Antibody Fv designs against ferredoxin

The target is ferredoxin from Methanococcus maripaludis.

Target sequence: MTVEIIVDKEKCTGCGKCYDKCPKGPRIYKKDKDGKYYAFDVSDCHNCKICVAACPVGAIQVNLKRHILEKQVHKLKEKFQ

Starting Fv, numbered sequentially along each chain: VH: QVQLQESGPGLVKPSETLSLTCTVSGFSDDYYNIHWVRQAPGKGLEWLGVITSYGYADYNTPFTSRLTISVDTSKNQFSLKLSSVTAADTAVYYCARFSQSESNHWGQGTLVTVSS VL: EIVLTQSPDFQSVTPKEKVTITCRASQSVLYNLHWYQQKPDQSPKLLIKHASTLESGIPSRFSGSGSGTDFTLTINSLEAEDAATYYCQQGYNYPFTFGQGTKLEIK

A model of the two together, with the target as the first chain:
């Protein structure tokens, strides 16, 4: 399962509530050079959606994605050869 | 108006548990974080950990085995417990609100001395 | 853990002079670097957040600059009330860390 966080830069005001209210806020959210927040690293996100509720302009979407595991990776493609 | 106040015993014996409370008021919503920071006499500031108002805590690495931060939401109280203390744990302990969207607030701090 | 190293550790300065304090991070913290002032027997007081944003109520003689790993706090015309210890702090990632502090004294 993979979490995706999308911040709409057109709506974002740079207020920082996503950073403040997320339990892993500093690990996930960063402020860019234009003063807008974005999701830098979502690996610690647990899909609680508190950031979605906290954003005063509704700029944040949190989506839960499922990925099919690649199970039958051929263990050897061949030795170079 | 946001206010934070630390309380607890000022003297703790070595090997015992240091226990502190931070009482908060004046927060404008139900979702906020409380940080704990300490400062040994004549030394710098050391971040201990953070807890959300809904109970999710994160700790500085050296303290993960000894430190527990908790919240009682019915009382607007946050607790810090540090087990197996030594003289190195003698410090002023602060609770604080750090915020990107609002102002920062620190408690007054409370000195805890670890001594026989 | 992100280590913040301040320079100098101590400085004695004549009033009205310009003071510069530096903070170097062991890895990039982007703009997530904040400056605090602490006077004896007081809680730390936020001066500057996000490298360069002056906190409300802080005199304009204080300023901050930098990004990434190298940051500077400047006091353009030192006042006697500025005698204090100054700390940088990174808010880039947990655990939060502070610099070791810079103590300023007034001659």

All structures and binding outcomes here are computational estimates, and none has been measured.

1. Q: What does heavy p.Tyr56Phe, in CDR-H2, do to the starting design? A: Predicted binding is essentially unchanged. Tyrosine lies against target Pro23 and Lys24 and hydrogen-bonds to the lysine, while phenylalanine keeps only the proline contact. That bond appears dispensable here. The start remains the parent, the best design so far.

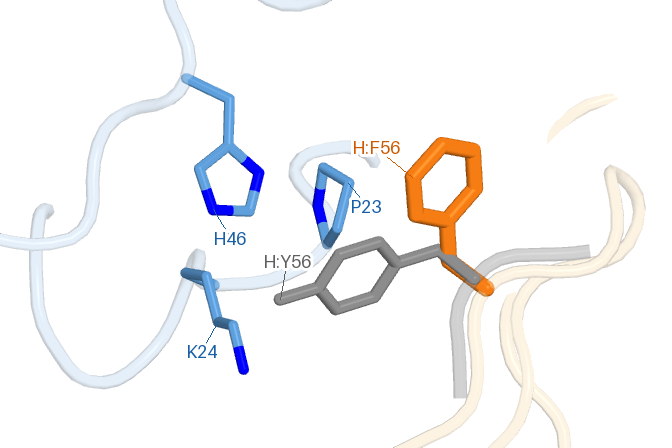
Heavy p.Tyr56Phe, with the old side chain gray, the new one orange and target Pro23, Lys24 and His46 blue. In every panel, a dashed line is a polar contact in that particular model; the text counts only contacts that most of the models share.

2. Q: How does heavy p.Gln100His, in CDR-H3, fare? A: Predicted binding is improved, and this design becomes the parent. Both residues touch target Tyr19 and bond to Asp20 through their own backbone. Histidine gives up target Gly16 and a hydrogen bond to Tyr37, but reaches Pro26 and bonds to the Cys22 backbone. Its polar ring may fit better, although the pose shifts and other contacts change too.

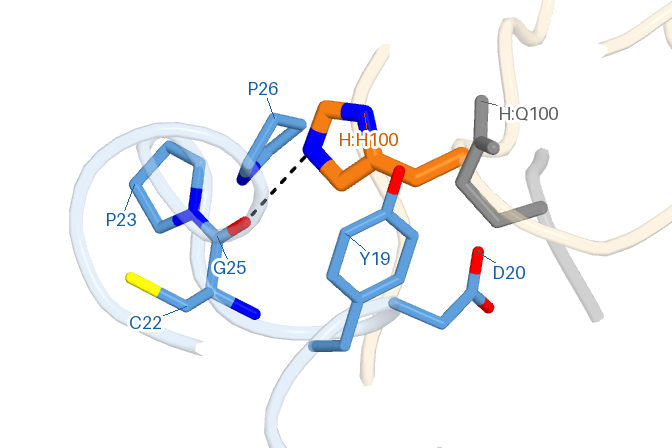
Heavy p.Gln100His near target Tyr19, Asp20, Cys22 and Pro26, with the old binder laid onto the new pose.

3. Q: What follows from light p.Tyr94Glu, in CDR-L3? A: Computed binding stays about level, and the parent is kept. Glutamate still touches target Lys24 but loses tyrosine's packing against Pro23 and its hydrogen bond to that residue's backbone. New contacts elsewhere, including heavy Val50 against target Pro23, may compensate.

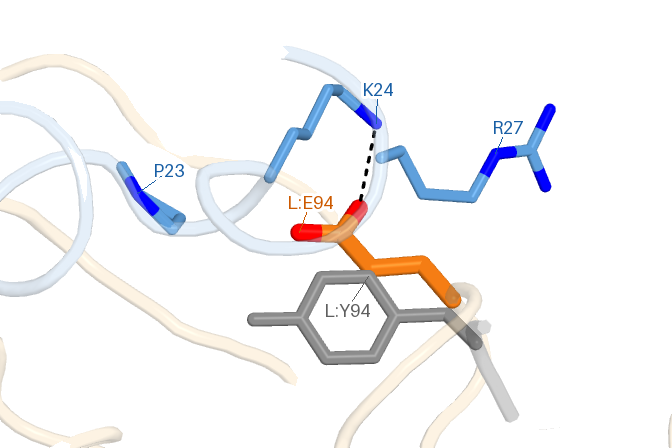
Light p.Tyr94Glu beside target Pro23, Lys24 and Arg27.

4. Q: What is the effect of heavy p.Tyr31Leu, in CDR-H1? A: Predicted affinity is much lower, so tyrosine stays. Leucine preserves the backbone hydrogen bond and packing with target Lys21 but no longer reaches Ile50 or Ala54. The pose shifts, and heavy His100 loses contacts. The larger aromatic side chain probably helps seat the antibody on this nonpolar patch.

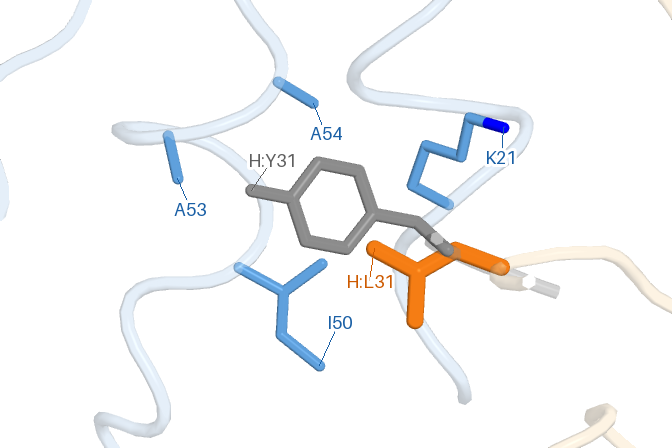
Heavy p.Tyr31Leu with target Lys21, Ile50, Ala53 and Ala54.

5. Q: What happens with light p.Asn32Asp, in CDR-L1? A: Computed binding goes down, and the parent stands. Either side chain hydrogen-bonds to target Tyr19 and touches Pro26, so the direct contacts do not explain the drop. The added charge may contribute, as may the loss of a bond between light His50 and target Tyr19.

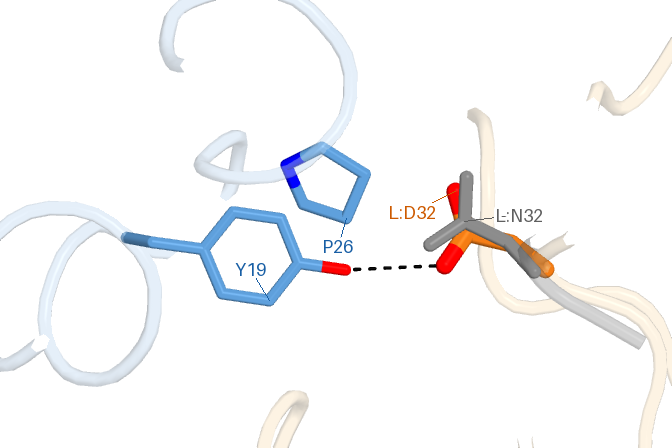
Light p.Asn32Asp next to target Tyr19 and Pro26.

6. Q: How does light p.Gly91Asp, in CDR-L3, compare with the parent? A: Predicted affinity increases, and the substitution is carried forward. Glycine only grazes target Pro26, whereas aspartate rests against Tyr19 and hydrogen-bonds to it through both backbone and side chain. A short carboxylate plausibly suits the tyrosine hydroxyl. The pose also shifts, with heavy Tyr54 regaining its bond to the target Lys21 backbone and heavy His100 losing its bond to target Cys22.

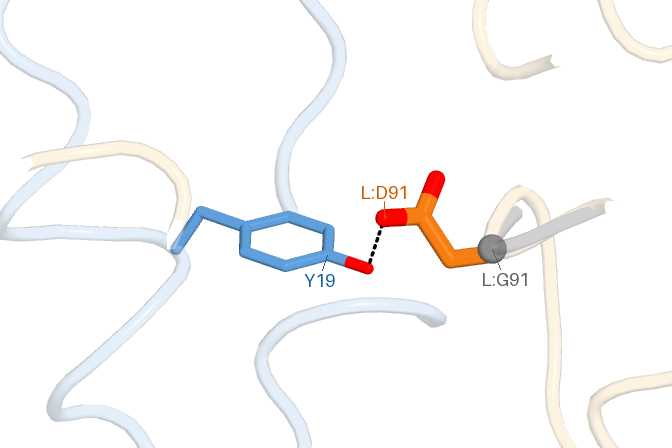
Light p.Gly91Asp at target Tyr19, with the old binder laid onto the new pose.

7. Q: What comes of heavy p.Ser99Arg, in CDR-H3? A: It is predicted to be very harmful and is dropped. Serine hydrogen-bonds to target Asp20, which arginine hardly contacts despite its opposite charge. Heavy Tyr54 also loses its bond to target Lys21. The long side chain probably cannot place a donor where the small hydroxyl sits.

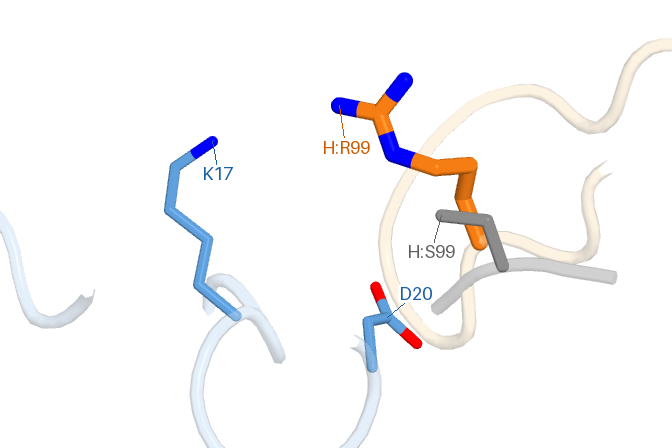
Heavy p.Ser99Arg near target Lys17 and Asp20.

8. Q: What does light p.Asp91Phe do? A: Predicted binding is greatly reduced, so aspartate stays. The parent's hydrogen bond from this side chain to target Tyr19 is impossible for phenylalanine, whose ring may also crowd the site. No reliable bound arrangement is predicted, so this explanation is tentative.

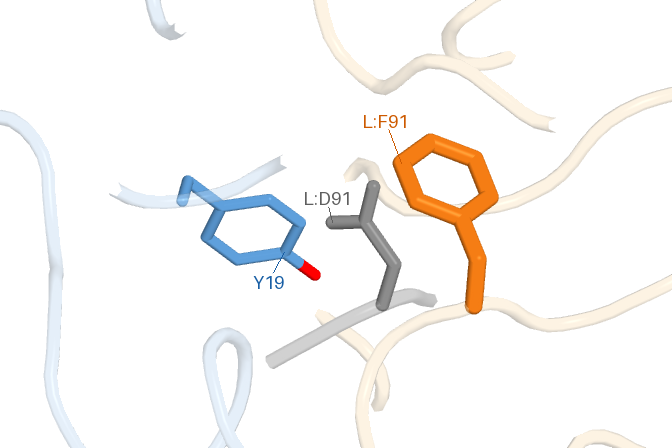
Light p.Asp91Phe with target Tyr19.

9. Q: How does light p.Tyr92Gln, in CDR-L3, turn out? A: Computed binding goes down sharply, and the parent is retained. Glutamine still lies against target Lys30, but the backbone hydrogen bond to that lysine disappears. The tyrosine ring may both cover the lysine's hydrocarbon stem and hold the loop in position for bonding.

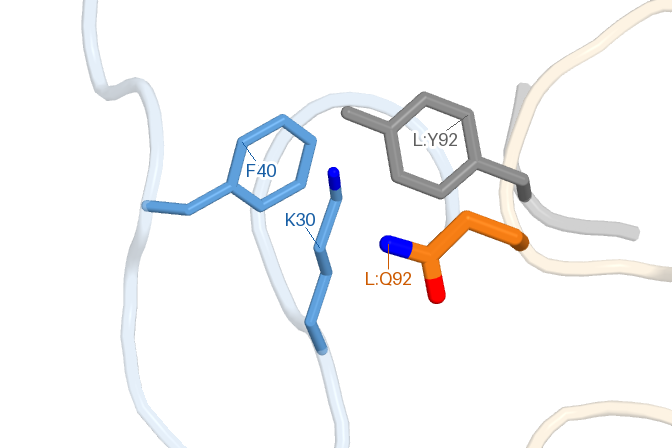
Light p.Tyr92Gln beside target Lys30 and Phe40.

10. Q: What results from heavy p.Thr52Phe, in CDR-H2? A: Predicted affinity is higher, making this the new parent. Threonine touches only target Pro23, while phenylalanine spreads across Lys21, Cys22 and Pro23, and heavy Tyr56 gains a hydrogen bond to target Lys24. The broader packing seems to outweigh losses that include the salt bridge from heavy Asp58 to target Arg27 and the contact of heavy Tyr31 with target Ile50.

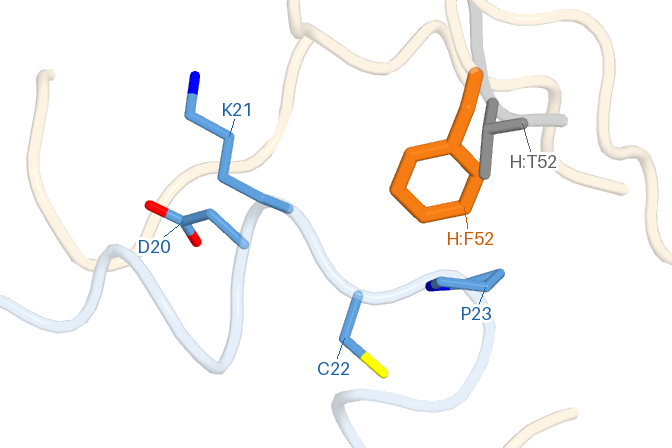
Heavy p.Thr52Phe with target Asp20, Lys21, Cys22 and Pro23.

11. Q: What about heavy p.Phe52Tyr? A: The substitution is predicted to be harmless but no advance, so phenylalanine stays. Tyrosine covers the same target residues and adds a hydrogen bond to the Cys22 backbone. The ring appears to supply the benefit, while the new bond may only repay the cost of removing water from the hydroxyl.

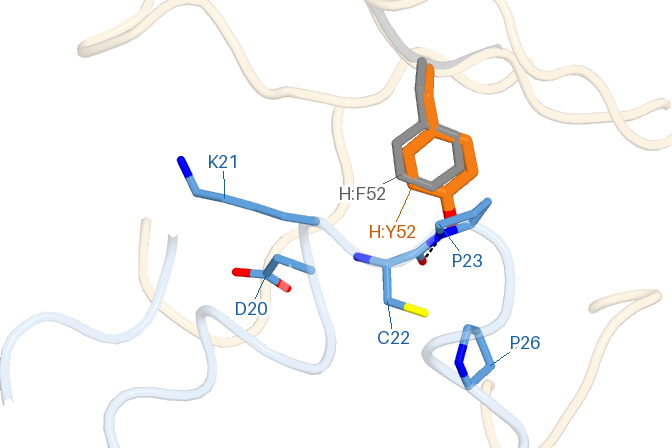
Heavy p.Phe52Tyr near target Lys21, Cys22 and Pro23.

12. Q: How does light p.Asn32Asp behave in the current parent? A: Predicted affinity decreases, and asparagine is kept. Asparagine just brushes target Tyr19 and Lys30, whereas aspartate forms a salt bridge with Lys30. However, light Asp91 loses its packing against target Tyr19, and heavy Glu102 its salt bridge with target Lys17. Those losses may outweigh the new charge pair.

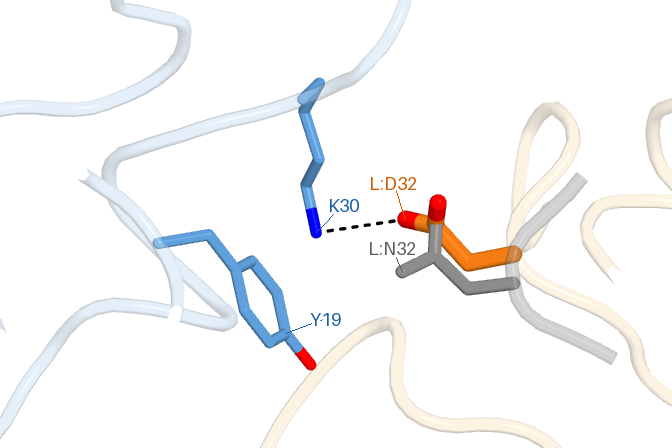
Light p.Asn32Asp beside target Tyr19 and Lys30.

13. Q: What is the outcome of light p.Phe96Ser, in CDR-L3? A: Predicted binding is strongly reduced, and the parent stands. Phenylalanine sits against target Pro26, but serine makes no lasting contact with the target. Aromatic faces pair well with proline rings, and a small polar side chain probably leaves a gap.

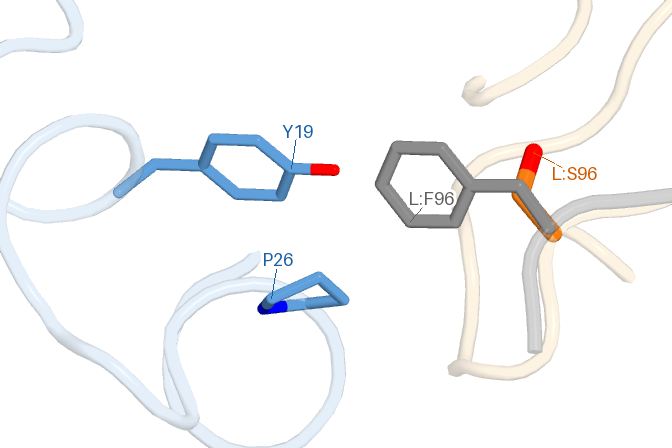
Light p.Phe96Ser with target Tyr19 and Pro26.

14. Q: What happens with heavy p.Ser101Ile, in CDR-H3? A: Predicted affinity is far lower, so serine stays. Isoleucine keeps the backbone hydrogen bond to target Asp20 and touches Gly16, Lys17 and Asp20, but it cannot make serine's side-chain bond to the aspartate. The salt bridge from heavy Glu102 to target Lys17 also goes. Nonpolar bulk seems a poor replacement for a hydroxyl beside a carboxylate.

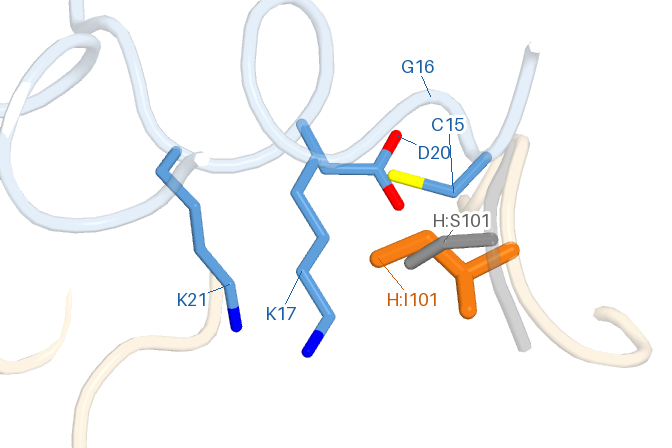
Heavy p.Ser101Ile near target Gly16, Lys17 and Asp20.

15. Q: How does heavy p.Ser101Lys fare? A: It is predicted to be harmful, though less so than isoleucine, and is not kept. The backbone bond to target Asp20 survives, but the side-chain bond is again lost, along with the heavy Glu102 salt bridge. New packing and a backbone-to-backbone hydrogen bond with target Cys15 may soften the loss.

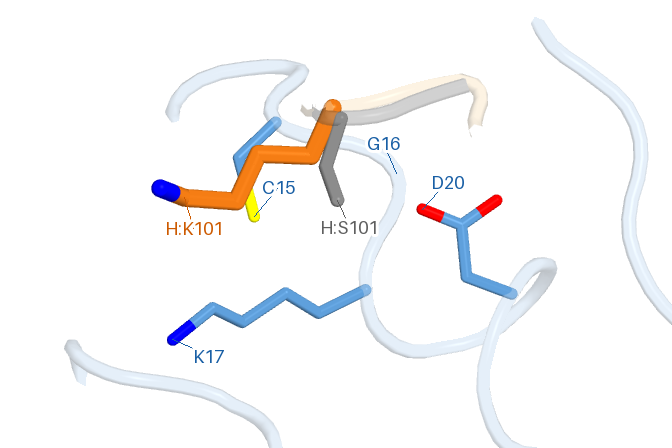
Heavy p.Ser101Lys with target Cys15, Gly16, Lys17 and Asp20.

16. Q: What follows from light p.Asp91Ile? A: Computed binding goes down steeply, and aspartate is retained. Isoleucine only skims target Tyr19 and Pro26, making none of aspartate's hydrogen bonds to the tyrosine, and several heavy-chain contacts rearrange. Taken with glycine and phenylalanine, this suggests that the position rewards a polar partner for target Tyr19 more than bulk.

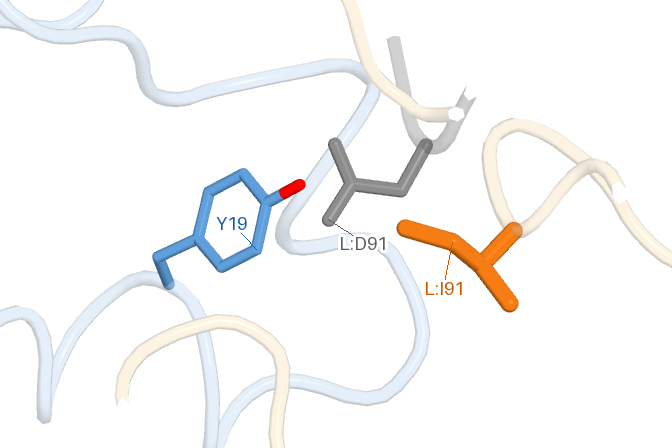
Light p.Asp91Ile next to target Tyr19.

17. Q: What does heavy p.Tyr54Phe, in CDR-H2, do? A: Predicted binding is about unchanged, and the parent is kept. The ring stays on target Pro23 but loses the Ile50 contact and the hydrogen bond to the Lys21 backbone. A bond gained between heavy Asn33 and the target Asp20 backbone may offset this.

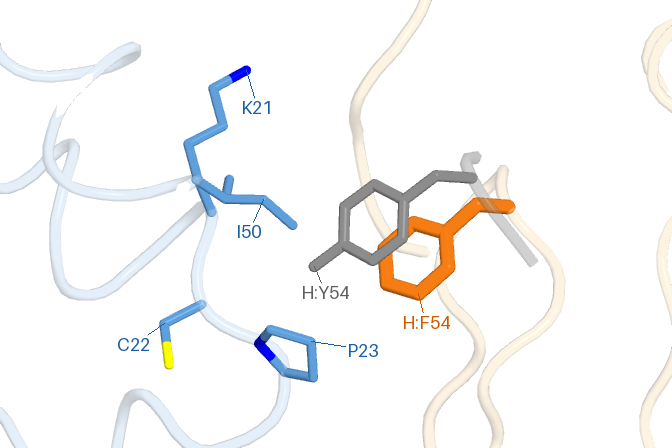
Heavy p.Tyr54Phe beside target Lys21, Cys22, Pro23 and Ile50.

The best design overall is design 10, which combines heavy p.Thr52Phe, heavy p.Gln100His and light p.Gly91Asp. Its predicted affinity is much higher than that of the start, and its interface is modelled with confidence.

Final sequence: VH: QVQLQESGPGLVKPSETLSLTCTVSGFSDDYYNIHWVRQAPGKGLEWLGVIFSYGYADYNTPFTSRLTISVDTSKNQFSLKLSSVTAADTAVYYCARFSHSESNHWGQGTLVTVSS VL: EIVLTQSPDFQSVTPKEKVTITCRASQSVLYNLHWYQQKPDQSPKLLIKHASTLESGIPSRFSGSGSGTDFTLTINSLEAEDAATYYCQQDYNYPFTFGQGTKLEIK

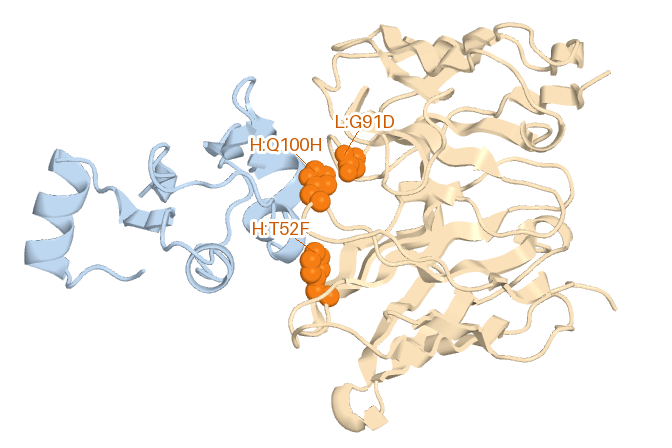
The whole final complex, with the target pale blue, the binder pale orange and side chains that differ from the start as orange spheres.

The predictions favor aromatic rings against this target's prolines and lysines. Heavy 52 takes phenylalanine or tyrosine across target Lys21 to Pro23, and heavy 54 and 56 each tolerate either ring. Heavy Tyr31 on target Lys21, light Tyr92 on target Lys30 and light Phe96 on target Pro26 all do far better than the nonaromatic replacements tried. Light 94 is more permissive, at least in the parent where it is tested.

Around target Tyr19 and Asp20, the predictions favor compact polar side chains: aspartate at light 91, histidine at heavy 100 and serines at heavy 99 and 101. Heavy Asp29, Asp58 and Glu102 form modelled salt bridges with target Lys21, Lys24 and Lys17, respectively, though no substitution tests them directly. The predictions disfavor hydrophobic residues at light 91, bulky replacements for either serine and aspartate at light 32, even when it gains a salt bridge.